Mutating a minibinder against a Corynebacterium GntR-type protein

The target was an HTH gntR-type domain-containing protein from Corynebacterium, possibly a single domain of it: MRSTEVTSDIRRAIASGRFTPGEKLNELALAKQLEVSRNTLRESFATLCAQGLLERIPNRGVFIASPTLEEARDFYTARAHVETAALMWGEHLDVAELEGYVSQAERCLRIGDDFGVATESQNFHRAVVRASGSEQLDEAMDEILAKMRLSIIVISKTKVDEFQAPYVSEYRRIVDLLEKGDRAAAAELLRDTLIRTRDCLDESYTSDFQLRA

The starting design was a 92-residue minibinder: GLEEVKRRVERVLREEGVEFEVEERDGDFFFYFERKGRRILLIVREAVVYDPDDPDQYPYTLIVEMGMFLIAAFPFYEELAERVARRALELL

Here is the predicted structure of the unmutated complex.
Amino acid sequence: MRSTEVTSDIRRAIASGRFTPGEKLNELALAKQLEVSRNTLRESFATLCAQGLLERIPNRGVFIASPTLEEARDFYTARAHVETAALMWGEHLDVAELEGYVSQAERCLRIGDDFGVATESQNFHRAVVRASGSEQLDEAMDEILAKMRLSIIVISKTKVDEFQAPYVSEYRRIVDLLEKGDRAAAAELLRDTLIRTRDCLDESYTSDFQLRA
Amino acid sequence: GLEEVKRRVERVLREEGVEFEVEERDGDFFFYFERKGRRILLIVREAVVYDPDDPDQYPYTLIVEMGMFLIAAFPFYEELAERVARRALELL
Repeated sequence: MRSTEVTSDIRRAIASGRFTPGEKLNELALAKQLEVSRNTLRESFATLCAQGLLERIPNRGVFIASPTLEEARDFYTARAHVETAALMWGEHLDVAELEGYVSQAERCLRIGDDFGVATESQNFHRAVVRASGSEQLDEAMDEILAKMRLSIIVISKTKVDEFQAPYVSEYRRIVDLLEKGDRAAAAELLRDTLIRTRDCLDESYTSDFQLRA
Repeated sequence: GLEEVKRRVERVLREEGVEFEVEERDGDFFFYFERKGRRILLIVREAVVYDPDDPDQYPYTLIVEMGMFLIAAFPFYEELAERVARRALELL
């Protein structure tokens, strides 16, 4: 397996919640699990460090990153630019695929599967960016989604009740607009959703508690 | 082991009057409940490989998510499982 494939697999595992922020990675165990050489894994680690998904700490090893609140807000800003452009002008928009992710998210919500809602939400946003047809944007989106999964953040207390199941109904509205051919309105709604979320982010209560070590 | 950790977390949730559902997903235990009108997910995870001589490693982690946001992650030793579970509820 090439280091680029290992990098992508690890990034997807991070985005899927398989790793915890600040967790130390076991190089030997991970290389064995992925069936790759330790050298291939180290090449992937260097790439993931450059992407901000891992952190090498001298004499201590390699750790899963723990993004700051400022970085988390920047991720939403970046997504608002990239996702809006892809939804407005992407030549490969697949509305049926987007509708499918919304339907799956709605099913997960009805049965109380919050992990499933999160998964289908990620799939929706990734599919929006895929409308651009750009491998570079697809990879950038994968990096952002993985880093967002590692972000320890909360919604501001004054807004938390608005966000308990906030995005599924908005995704449905976006798809409804796309089905009517109104990409501009869909893109505006998506942008507003992302920016509103960014503006409501706050530090997690655990930022005041150092339970690690 | 992980089953003992799960049992200790369940005990704390019951002692605190929390109605929850639990499922095993990909080797982790997922606890779903509401707290003050908010949907909560606690994930209890065992490290795949754990070296007890490495001070940067822990055998377990309790992860707290609310509204699809990750709000806390608590690495811990088995004997602290109930303390960590109570700490997680204090955040909520």

The site was broad. The binder's strands met the target around Gly17 to Pro21, Asp113 to Phe115 and Leu150 to Ile155. One binder loop reached target Lys24 and Arg60, and the binder's second helix lay against the target's C-terminal tail. All structures, and all judgments of whether binding rose, fell or held, came from computation rather than measurement. Each variant carried one binder mutation and was compared with the working design, the best up to that point.

Phe69 to Asp, in the binder's fifth strand, was predicted to bind more weakly. The ring had rested among target Ile153, Ile155, Thr197 and Leu201, whereas the aspartate only grazed the isoleucines. A short, charged side chain was probably a poor substitute on this largely hydrophobic patch, and Phe69 stayed.

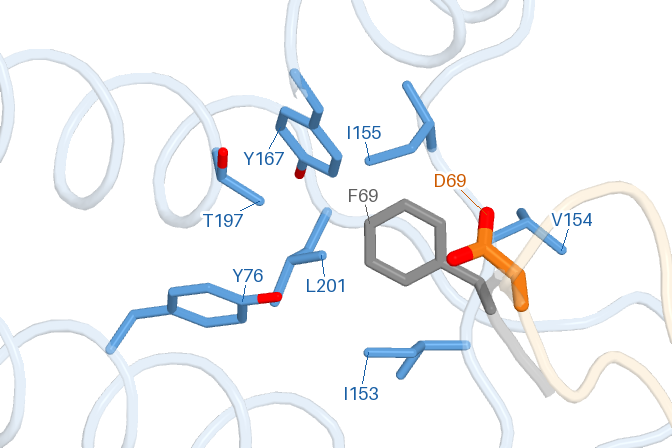
Phe69 to Asp near target Ile153, Ile155, Thr197 and Leu201, with the old side chain in gray, the new in orange and target residues in blue. Dashes in these pictures mark polar contacts in a single prediction; the discussion ignores those that don't recur across predictions.

Arg45 to Tyr, in the third strand, ranked far lower and was dropped. The arginine had hydrogen-bonded to the backbone of target Gly17 and lain against Arg18. The variant could not be placed reliably on the target, so its contacts could not be read. A rigid ring may have been unable to reach that backbone as the flexible arginine did.

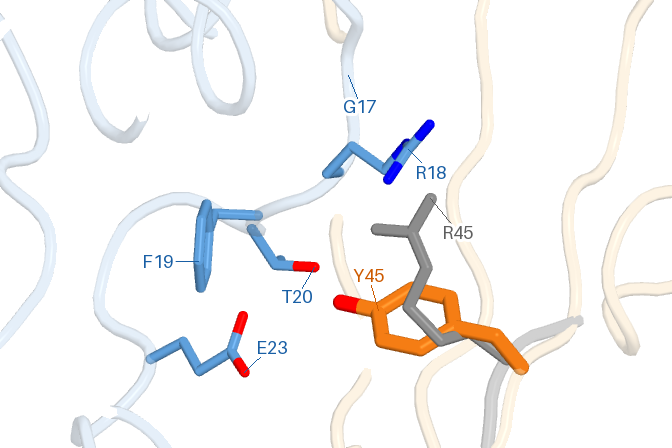
Arg45 to Tyr, laid onto the earlier design's pose, beside target Gly17, Arg18 and Thr20.

Pro75 to Val, in the fifth strand, left predicted binding about unchanged. Proline had just brushed target Leu211 and Arg212, and valine settled against Gln210. Elsewhere, binder Val48 picked up contacts with target Phe19 and Glu23, but the gains added up to no clear benefit, and the mutation was not kept.

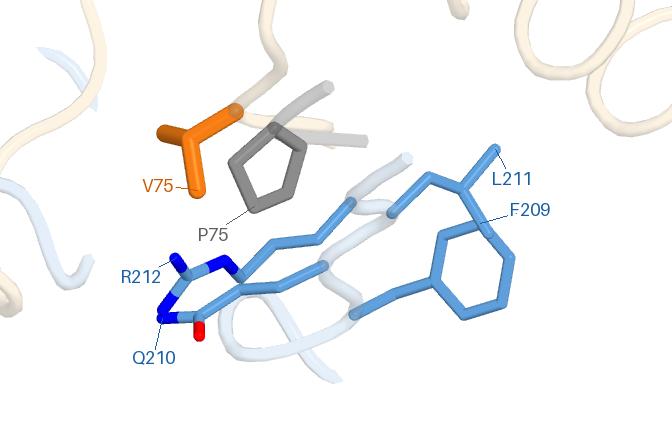
Pro75 to Val beside target Gln210, Leu211 and Arg212.

Pro75 to Leu was predicted to bind more tightly and became the working design. Where proline had made only glancing contact, leucine touched both target Thr20 and Phe209, which lie far apart in sequence. Binder Arg45 also gained a hydrogen bond to the backbone of target Phe19. The Val48 contacts appeared again, but since valine had produced them too, leucine's longer reach was the likelier explanation.

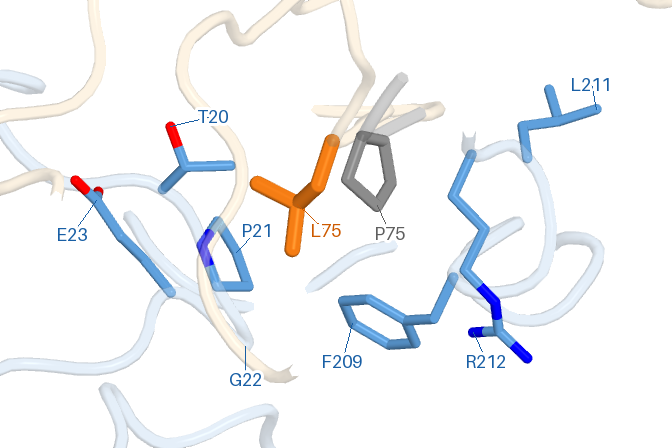
Pro75 to Leu with target Thr20, Glu23, Phe209 and Leu211.

Arg45 to Phe ranked far below the new working design and was discarded. Arginine had by now been hydrogen-bonding to target Thr20 and to the backbone of Gly17 and Phe19, while phenylalanine, which has no side-chain donor, merely skimmed this loop. Binder Val48 and Gln57 also lost their hydrogen bonds to target Glu23 and Lys24. Taken with the tyrosine result, this suggested that the position needed a long, flexible donor more than it needed bulk.

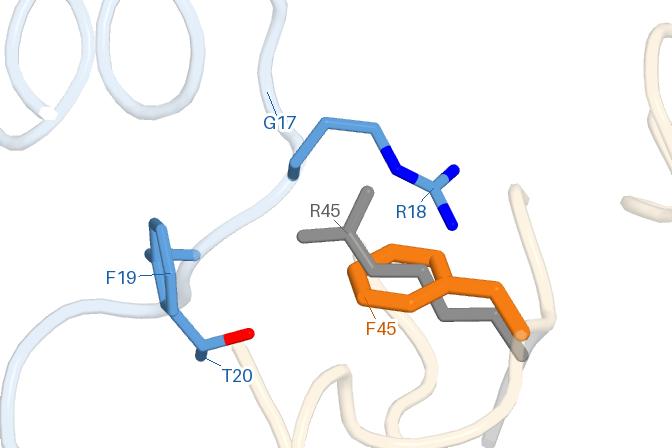
Arg45 to Phe beside target Gly17, Arg18, Phe19 and Thr20.

Glu65 to Trp, in the fourth strand, ranked about level and was not adopted. A salt bridge with target Arg149 gave way to packing against Phe115, Ala118 and Arg149 itself. Contacts elsewhere were both gained and lost, and the added hydrophobic surface brought no net advantage.

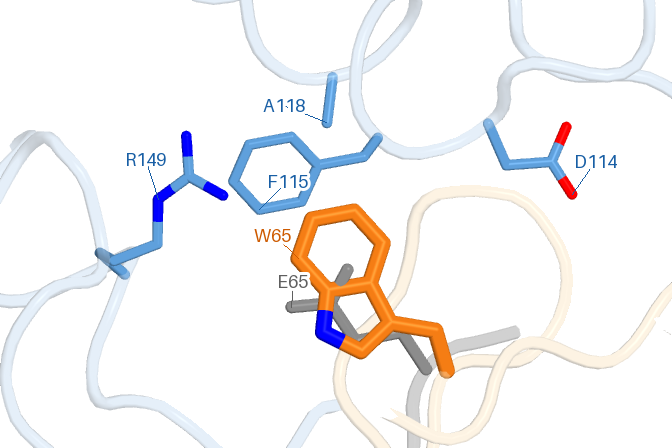
Glu65 to Trp with target Phe115, Ala118 and Arg149.

Ile71 to Val, in the fifth strand, was expected neither to help nor to hurt. Isoleucine had leaned on target Val154, with a backbone hydrogen bond to Ser204, while valine made only faint contact with Ile152, Ile153 and Phe209. New contacts from binder Leu75 and Leu91 to the target's tail may have compensated. Ile71 was retained.

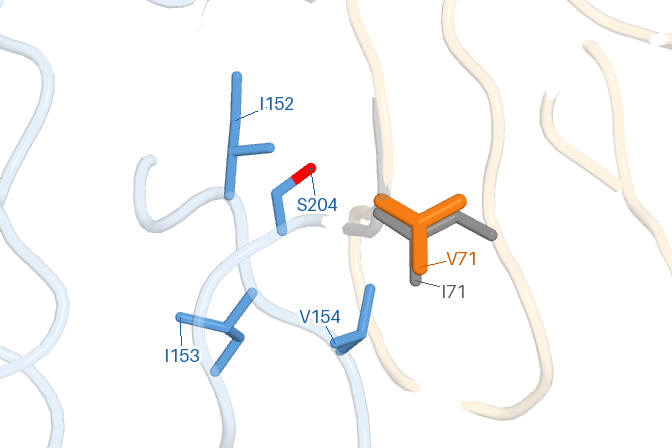
Ile71 to Val near target Ile152, Ile153, Val154 and Ser204.

Arg25 to Glu, in the first strand, was predicted to weaken binding and was set aside. Arginine had formed a salt bridge with target Asp113 and rested against Phe115. Glutamate held neither contact, as might be expected of an acid placed near another acid.

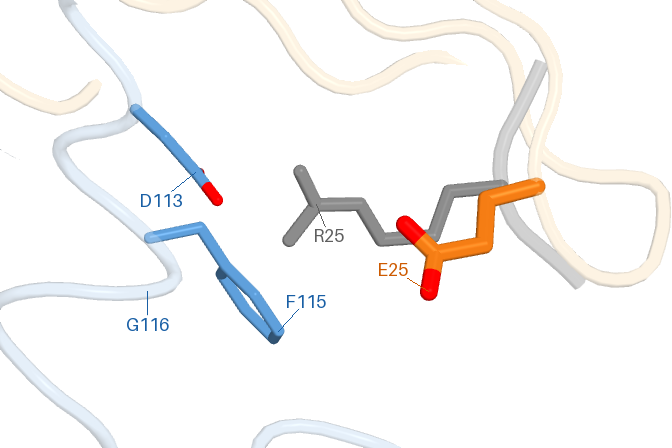
Arg25 to Glu near target Asp113 and Phe115.

Arg25 to Val also ranked lower, so the arginine stayed. The short, neutral valine likewise made no lasting contact with the target. Charge repulsion therefore could not account for both results, and the more likely common cause was the loss of arginine's salt bridge and packing.

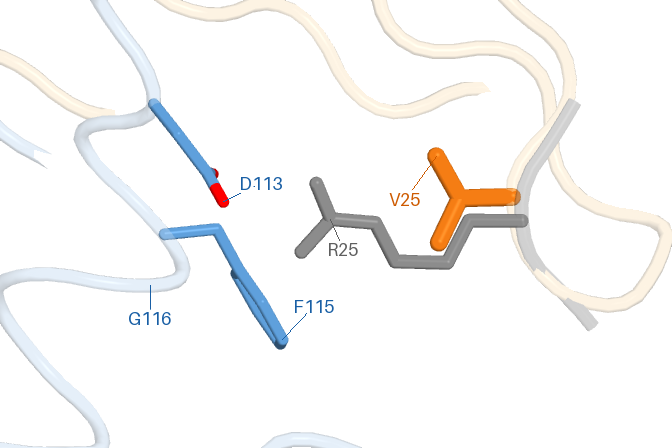
Arg25 to Val near target Asp113 and Phe115.

Leu80 to Asn, in the second helix, made little difference to predicted binding and was not kept. Leucine had lain along target Leu211, Arg212 and Ala213. Asparagine touched only Ala213 but hydrogen-bonded to its backbone, apparently an even trade at the very end of the target chain.

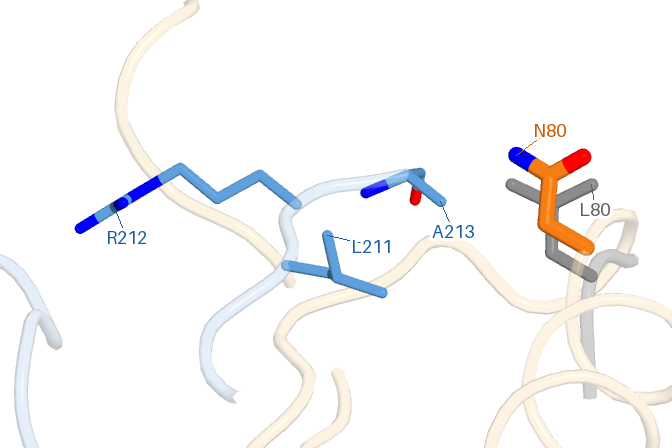
Leu80 to Asn beside target Leu211, Arg212 and Ala213.

Ile63 to Gln, in the fourth strand, ranked higher and was carried forward alongside Leu75. Isoleucine had scarcely reached target Thr20. Glutamine hydrogen-bonded to Thr20, Arg149 and the backbone of Gly17, tying together separate parts of the target. Its amide can both donate and accept hydrogen bonds, which probably suited this polar spot. The gain came even though binder Arg45 lost its bond to target Phe19, and binder Glu23 and Arg45 now sat near like charges, target Asp113 and Arg18 respectively.

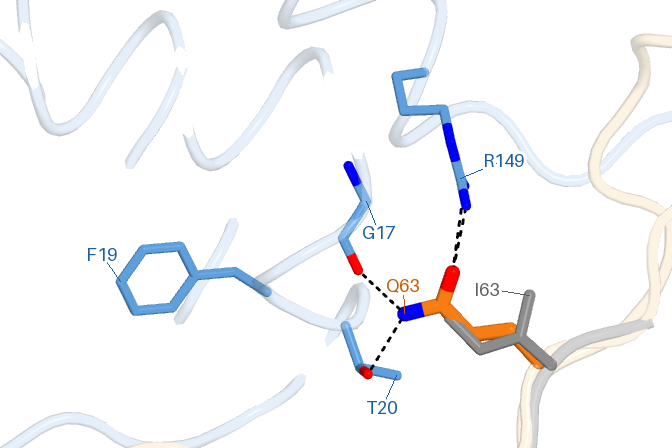
Ile63 to Gln with target Gly17, Thr20 and Arg149.

Leu80 to Asn, tried again with Gln63 present, ranked about the same as the working design. It once more exchanged packing along the tail for a hydrogen bond to the backbone of target Ala213. Binder Arg87 gained a salt bridge with target Asp208 and the like-charge pairs separated, yet no clear advantage followed. Leu80 remained.

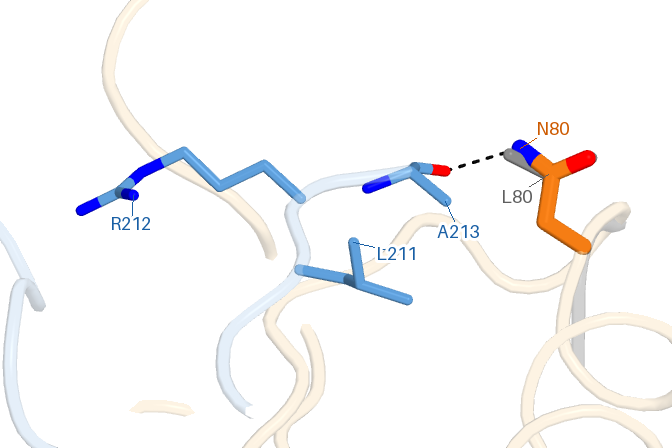
Leu80 to Asn in the Gln63 background, beside target Leu211, Arg212 and Ala213.

With Arg35 to Tyr, in the second strand, predicted binding held roughly steady. Neither side chain engaged the target in any sustained way, which probably explained the indifference. The mutation was not taken up.

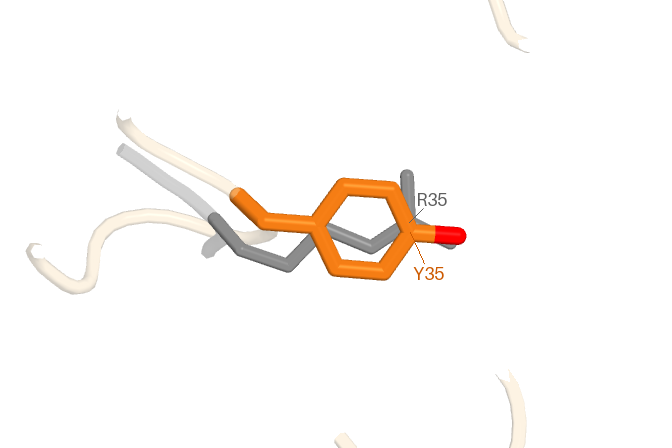
Arg35 to Tyr, with no target residue close enough to be drawn.

Leu75 to His ranked about level, and leucine was kept. In the current pose leucine touched target Thr20 and Glu23, and its backbone paired with that of Phe209. Histidine preserved these contacts, added Gly22, hydrogen-bonded to the backbone of Pro21 and extended the pairing to Leu211, though some contacts elsewhere were lost. Both residues reached Thr20, which proline and valine had not, so reach seemed to matter more here than hydrophobicity.

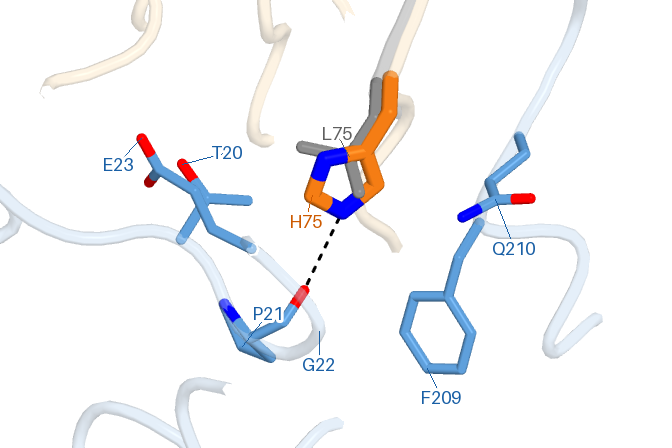
Leu75 to His with target Thr20, Pro21, Gly22, Glu23 and Phe209.

Leu70 to Met, in the fifth strand, was predicted to bind about as well and was not adopted. Methionine still touched target Pro21 and kept the backbone pairing with Ile153, while swapping Ile152 for Leu150. Hydrophobic side chains of similar size appeared interchangeable here.

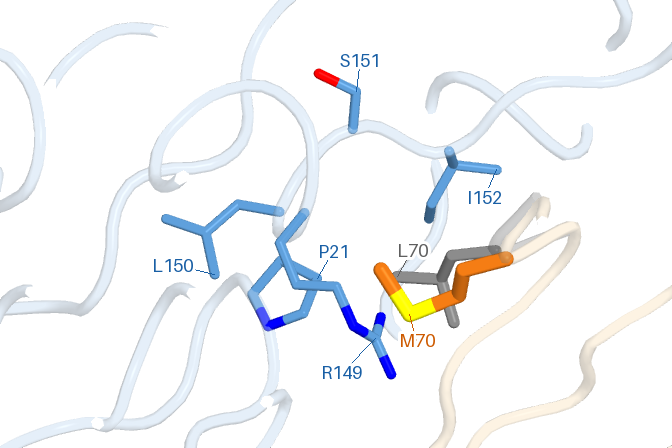
Leu70 to Met near target Pro21, Leu150 and Ile152.

Asp56 to Gln, in the loop between the third and fourth strands, was expected to hurt badly and was rejected. Aspartate had formed a salt bridge with target Arg60 and nestled against Lys24 and Phe63. Glutamine kept no consistent hold on the target. Losing the negative charge in these basic surroundings was the probable cause, although the extra side-chain length may also have contributed.

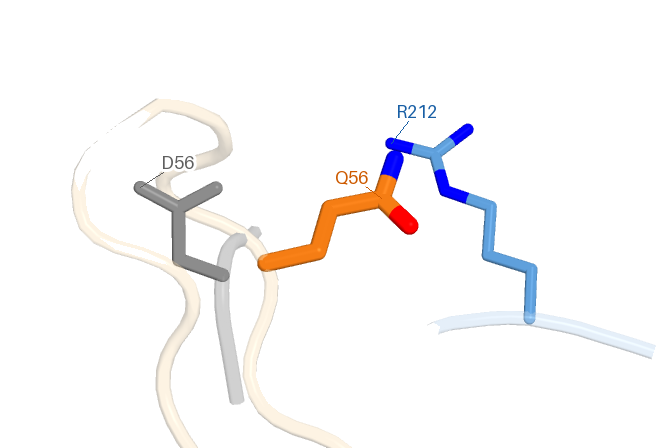
Asp56 to Gln, with the old binder laid onto the new pose and target Arg212 drawn.

Ala47 to Pro, earlier in the same loop, ranked lower and was not kept. Both residues only brushed target Glu23, so the local contacts did not explain the drop. Binder Tyr32 lost its packing against target Asp113 and Asp114, but that had also happened harmlessly with Met70. Proline may have constrained the loop's backbone unfavorably.

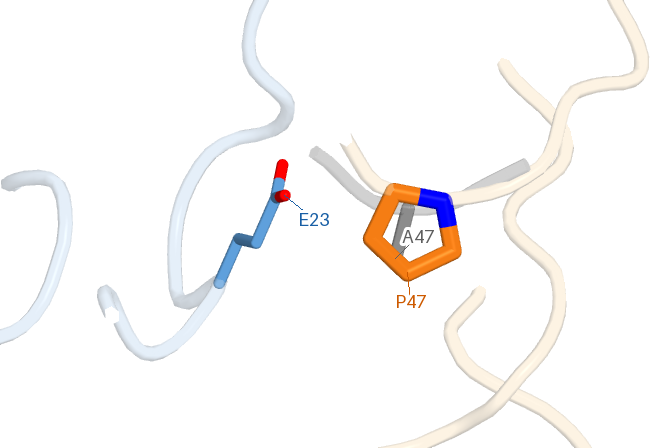
Ala47 to Pro beside target Glu23.

Glu65 to Ala left the ranking essentially where it was, and glutamate stayed. The salt bridge with target Arg149 disappeared, and alanine offered nothing in its place. Since tryptophan had been tolerated too, this salt bridge seemed to contribute little.

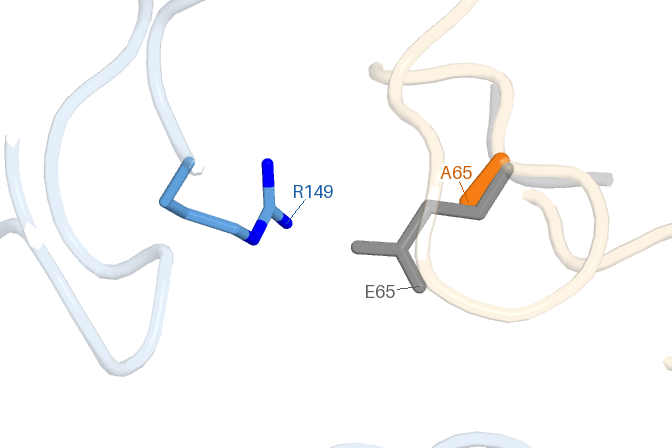
Glu65 to Ala beside target Arg149.

The best design overall combined Pro75 to Leu with Ile63 to Gln. It ranked far higher than the start, and its interface was predicted with confidence: GLEEVKRRVERVLREEGVEFEVEERDGDFFFYFERKGRRILLIVREAVVYDPDDPDQYPYTLQVEMGMFLIAAFLFYEELAERVARRALELL

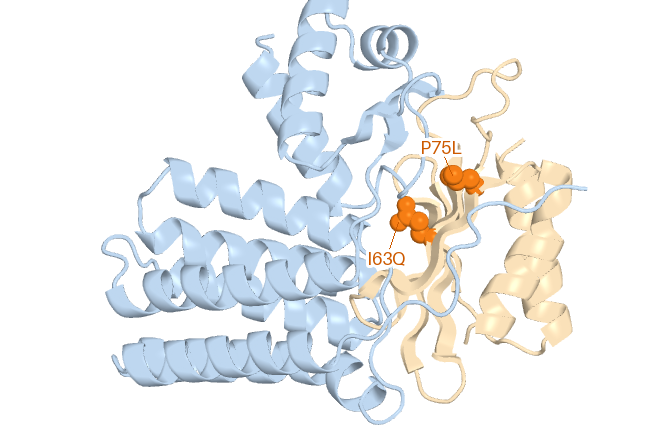
The whole final complex, with the target in pale blue, the binder in pale orange and the side chains that differ from the start as orange spheres.

For this target, the predictions favored a binder with a few well-matched side chains spread over a wide site. Binder position 45 called for a long hydrogen-bond donor such as arginine facing the target's Gly17 loop, and position 56 for aspartate beside target Arg60 and Lys24. Arginine was preferred at 25, against target Asp113 and Phe115, and a large hydrophobic residue at 69, against Ile153, Ile155 and Leu201. The predicted gains came from positions that had hardly been in contact. These were position 63, where glutamine linked target Gly17, Thr20 and Arg149, and position 75, where leucine reached Thr20 and histidine served about equally well.

The predictions argued against aromatic rings at 45, glutamine at 56, glutamate or valine at 25, aspartate at 69 and proline at 47. Positions 35, 65, 70, 71 and 80 tolerated the substitutions tried. Salt bridges were not all of equal value, since those from Arg25 and Asp56 appeared important while the one from Glu65 could be removed at little predicted cost.